# Editing a nanobody against a RelE/ParE family toxin

The target is a type II toxin-antitoxin system RelE/ParE family toxin from Brevundimonas.

Target sequence: MNIEFAQRALQDMRAQTDFIAGDKPGAALMVASRIESSIRNLSEFPNLGRAGSRAGTRELRVPKTPFIVVYRIAKSKVVILRIRHAAQNWR

Starting nanobody, numbered sequentially along the chain: QVKLEESGGGSVQTGGSLRLTCAASGRTVDFWAQGWFRQAPGKEREFVSGIFFSNGSVGYADSVKGRFTISRDNAKNTVDLQMNSLKPEDTAIYYCAAIILDVRGSTRRFEIYWGQGTQVTVSS

All structures and effects on binding described here are computed predictions, not laboratory measurements.

1. What does W32Y+S57F+F110M do to the starting binder? It is predicted to be tolerated, and the start remains the baseline. In CDR1, Y32 adds hydrogen bonds to target T17 and D18, and in CDR2, F57 meets target A21 and G22. In CDR3, however, M110 loses the phenylalanine's contacts with target A32 and I39, so gains and losses may cancel.

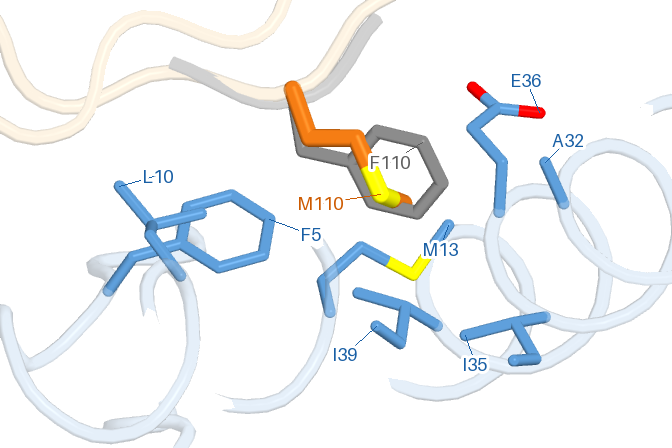
F110M, with the old side chain gray, the new one orange, and target residues including F5, A32 and I39 blue. Dashes in these pictures mark polar contacts in a single prediction; the text counts only contacts that most of the models share.

2. How does V58I+V103L+G105S fare? This variant is more likely to bind, by the model, and becomes the baseline. The longer L103 in CDR3 keeps target L10, reaches Q11 and forms a backbone hydrogen bond to Q7. Binder I58 and S105 only graze the target, while the unedited S57 and I99 settle against target P25 and L29. Leucine is a plausible cause, though its effect is not isolated.

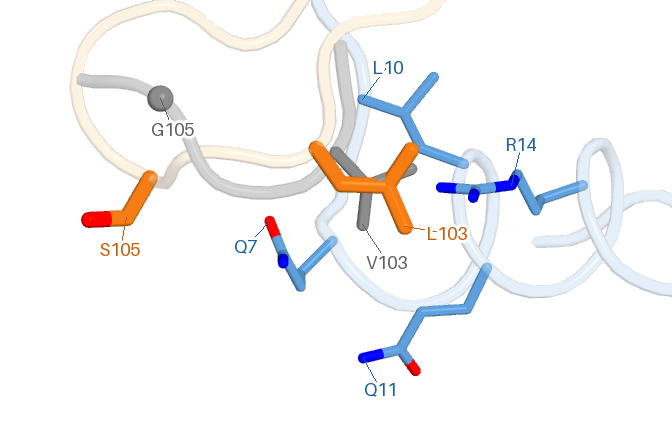
V103L+G105S beside target Q7, L10, Q11 and R14.

3. What happens with W32Y alone? The edit is predicted to be advantageous and joins the baseline. Tryptophan here rests only on target T17, whereas tyrosine lies against R14, T17 and D18 and hydrogen-bonds to the last two, including the D18 backbone. A smaller ring bearing a hydroxyl appears to suit this polar stretch of helix.

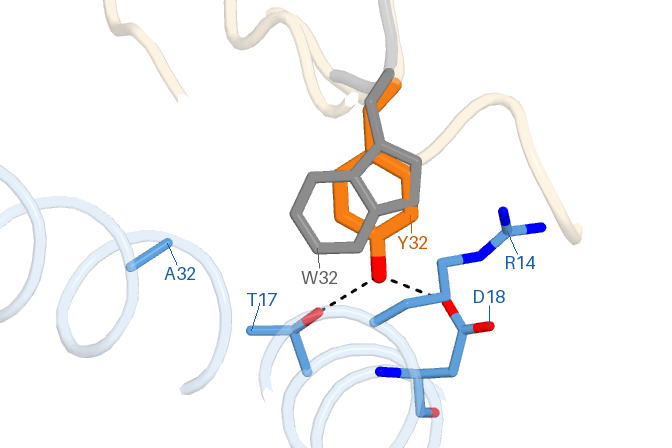
W32Y beside target R14, T17 and D18.

4. Does F52H+D102T+L103R help or hurt? The model makes binding far less likely. In CDR2, F52 covers target A21, P25, A28 and L29, but the more polar histidine retains only A21. R103 loses the backbone bond to target Q7 and brings its positive charge near target R14. Either could matter, while T102 stays peripheral.

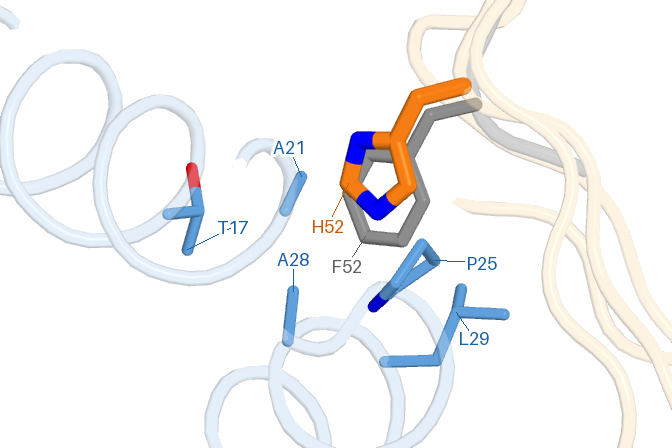
F52H with target A21, P25, A28 and L29.

5. What about F52A+D102L+L103I? It is predicted to be damaging. Alanine seems too small for the nonpolar patch under binder F52 and only brushes target A21. I103 still meets target L10 and Q11 and adds R14, but lacks the bond to Q7. L102 hardly engages, and binder Y32 loses some contacts with target R14 and D18.

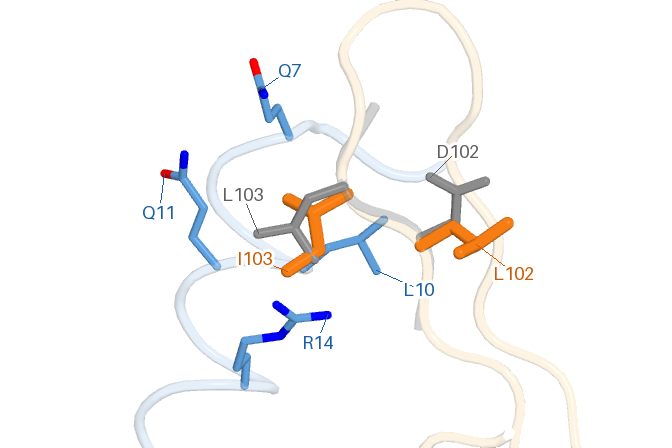
D102L+L103I near target Q7, L10, Q11 and R14.

6. Where does N55S+L101I+T107R leave the design? It is about as likely to bind, by the model, so the baseline stays. In CDR3, I101 keeps target L10 but gives up M13 and R14, and neither S55 nor R107 makes a lasting contact. Hydrogen bonds from binder S54 and L103 also disappear. The contacts do not explain why these losses cost so little.

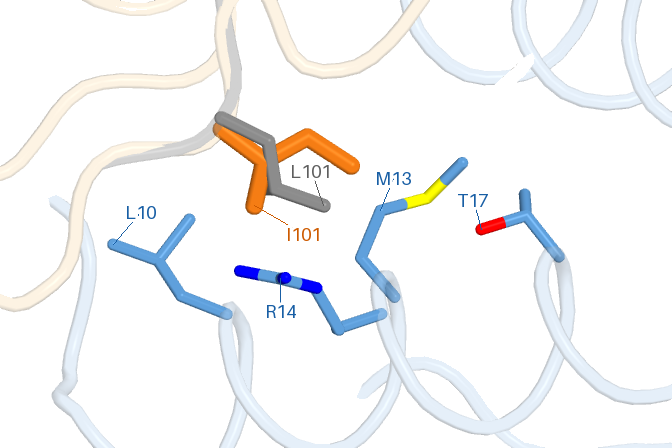
L101I with target L10, M13 and R14.

7. What follows from R108T+F110L+I112T, all in CDR3? The combination is predicted to be severely damaging. Binder F110 fills a largely hydrophobic pocket formed by target F5, M13, A32, I35, E36 and I39. Leucine misses A32, I35 and I39, suggesting an underfilled pocket. T108 and T112 both make hydrogen bonds, but shed packing against target Q7 and S33, respectively.

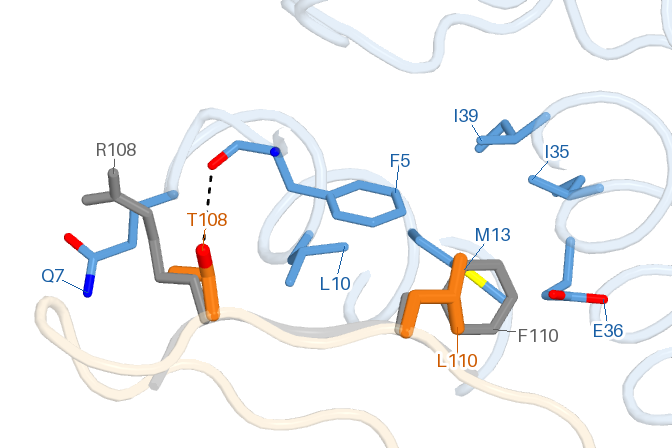
R108T+F110L among target F5, Q7, M13, I35 and I39.

8. How does A33G+L103I+F110W compare with the baseline? By the model, it is far less likely to bind. W110 reaches target L10 and I83 but leaves A32, I103 loses target Q11, and G33 drops a faint contact with target L29. Tryptophan may be too bulky for the pocket, although the contacts do not clearly account for so large a decline.

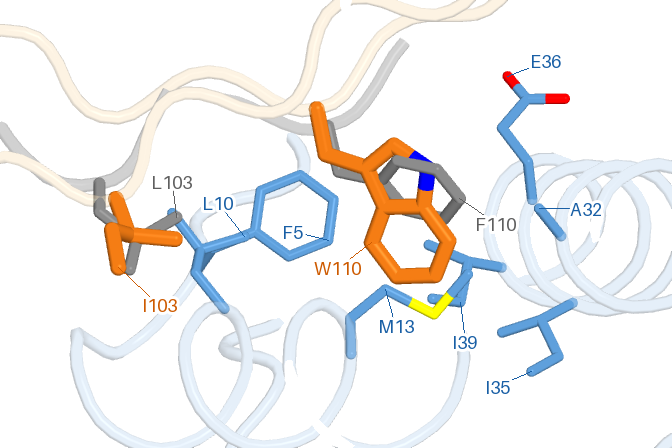
L103I+F110W with target F5, L10, M13, A32 and I39.

9. What is the effect of G59I in CDR2? This single edit is predicted to be damaging. Isoleucine gains packing against target P25, yet binder Y32 loses its hydrogen bonds to target T17 and the D18 backbone, along with its packing against D18. Added bulk may shift the binder enough to disturb a neighboring loop.

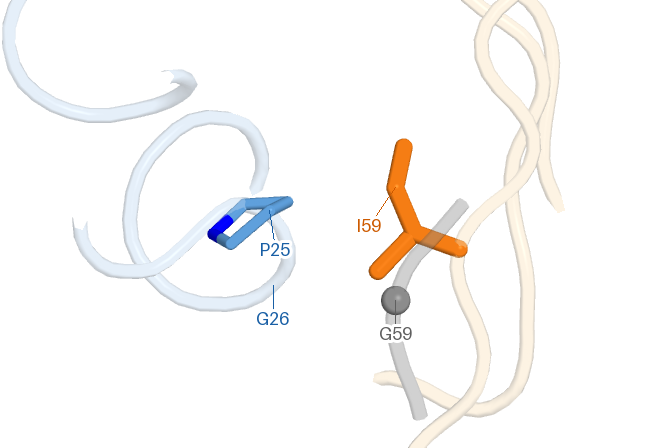
G59I beside target P25 and G26.

10. How does the model judge Y32H+S57L+F110R? Binding becomes far less likely, and the binder cannot be placed reliably, so its new contacts are unknown. Putting a charge in the hydrophobic pocket of F110 is probably costly. The edits also replace Y32 and S57, which hydrogen-bond to the target in the baseline.

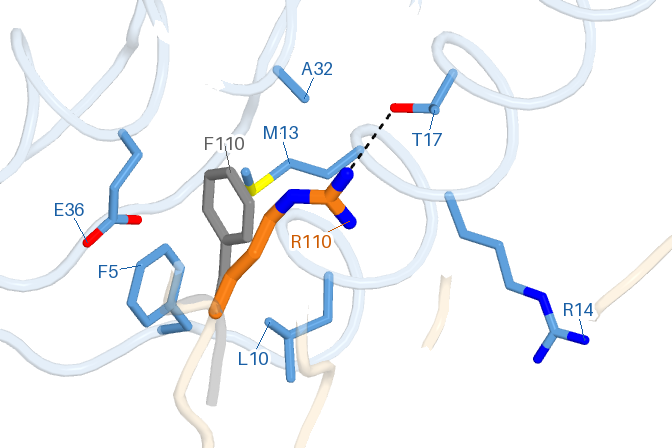
F110R with target F5, M13, A32 and E36.

11. What does Q34V+F52Y+R108A bring? The variant is less likely to bind, by the model. Y52 preserves the ring's packing and adds hydrogen bonds to the backbone of target P25 and L29, while V34 remains marginal. A108 loses the bond to the target F5 backbone and most contact with Q7 and L10. That may explain the decline, together with the contacts that binder Y32 and S54 lose at target D18.

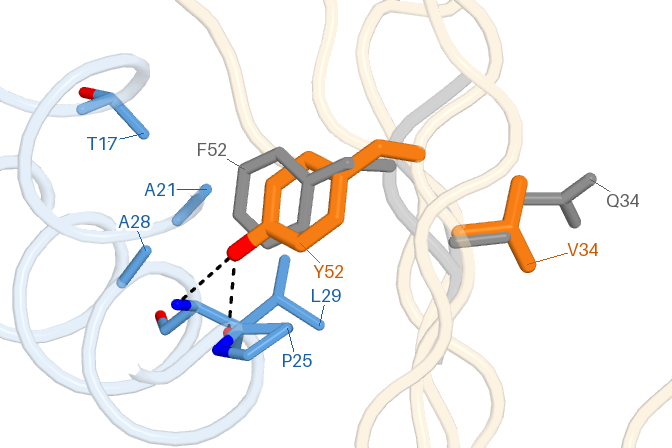
Q34V+F52Y near target A21, P25, A28 and L29.

12. What comes of N55S+S57K+E111K? It is predicted to be advantageous, and all three edits enter the baseline. S55 sits clear of the target, K57 trades target A21 and P25 for G22, and binder S54 switches its hydrogen bond from target D18 to R14. K111 approaches target R40, a normally unfavorable pairing of like charges. These contacts offer no clear reason for the gain.

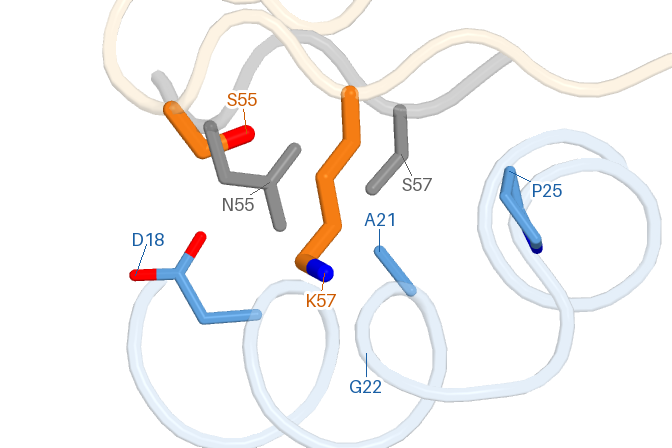
N55S+S57K beside target D18, A21, G22 and P25.

13. How does S54R in CDR2 fare? It is predicted to be tolerated, but is not carried forward. Arginine replaces serine's hydrogen bond to target R14 with packing and forms a salt bridge with target D18. Repulsion from R14, which also loses contact with binder Y32, may offset that attraction.

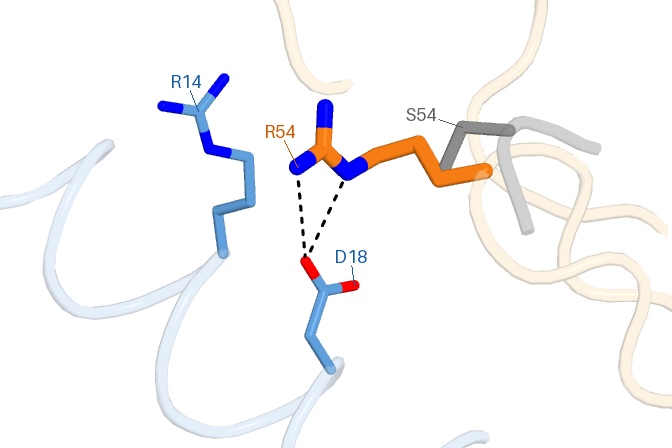
S54R with target R14 and D18.

14. Does A33K+F52L+L101I help or hurt? The prediction is that it is strongly damaging. L52 merely skims target D18 and A21, vacating the patch that phenylalanine covers. K33 gains a hydrogen bond to target T17 and packing against L29, but its neighbor Y32 loses packing against target T17 and D18. I101 retains leucine's contacts, making the other two edits likelier causes.

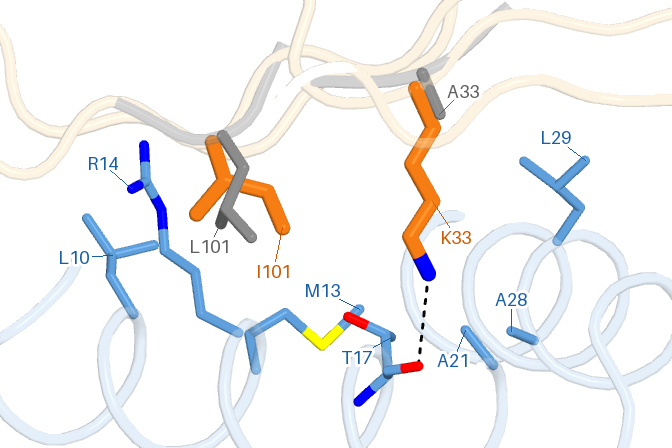
A33K+L101I among target L10, M13, R14, T17 and L29.

15. What happens with F52V+G59V+D102E? This variant is far less likely to bind, by the model. V52 gives up the aromatic ring's broad contact, V59 presses on target P25, and E102 stays at the margin. A new salt bridge from framework E44 to target R34 apparently cannot compensate. Both the missing ring and the bulk at binder position 59 may contribute.

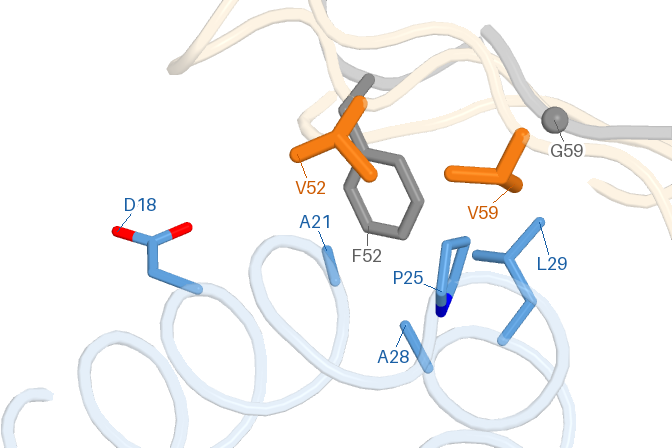
F52V+G59V near target A21, P25, A28 and L29.

16. Where does Y32M+R108I+F110H lead? It is predicted to be highly damaging, and no dependable bound arrangement emerges. Methionine lacks the hydroxyl of binder Y32, isoleucine lacks the reach of R108, and histidine is more polar than F110. Any of these could contribute.

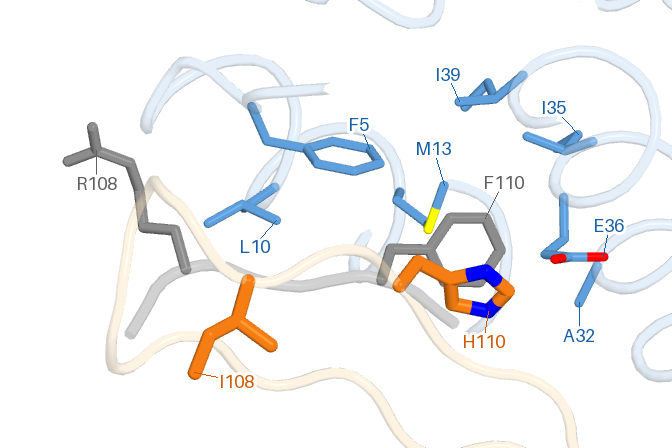
R108I+F110H with target F5, L10, M13 and I39.

17. What does Y32T+R108M+F110Y do? It leaves the design far less likely to bind, by the model, with a placement too uncertain for reading contacts. T32 may be too short to span target R14, T17 and D18, and Y110 would bring a hydroxyl into a mostly nonpolar pocket. Neither effect can be separated from that of R108M.

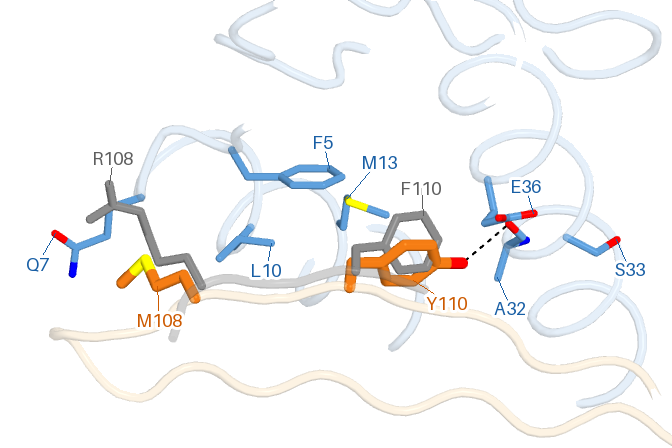
R108M+F110Y with target F5, Q7, L10, M13 and E36.

The best design is variant 12, which carries W32Y+N55S+S57K+V58I+V103L+G105S+E111K and is far more likely to bind than the start, by the model.

Final sequence: QVKLEESGGGSVQTGGSLRLTCAASGRTVDFYAQGWFRQAPGKEREFVSGIFFSSGKIGYADSVKGRFTISRDNAKNTVDLQMNSLKPEDTAIYYCAAIILDLRSSTRRFKIYWGQGTQVTVSS

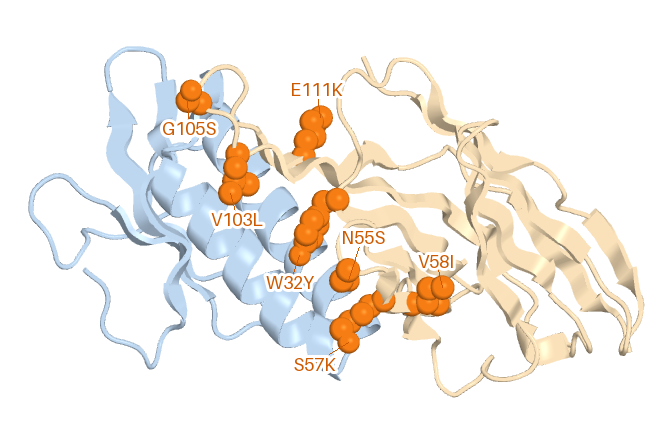
The final complex, with the target pale blue, the binder pale orange and the side chains that differ from the start as orange spheres.

The predictions favor a binder built around three aromatic residues: F110 in the pocket lined by target F5, M13, I35 and I39, F52 across target A21, P25, A28 and L29, and Y32 hydrogen-bonding to target T17 and D18. Of these, only Y32 is supported by a single-edit comparison. In CDR3, the predictions also favor leucine at 103 against target L10 and Q11, and arginine at 108 along target F5, Q7 and L10. Binder L101, I112 and framework F37 and F47 supply further nonpolar packing, while E44 pairs with target K64.

The edits to avoid, mostly on the evidence of combined variants, are small or aliphatic residues or histidine at binder position 52, bulk in place of G59, and shorter side chains at 108. At 110, phenylalanine is the safest choice, since only methionine appears as a replacement in a tolerated variant.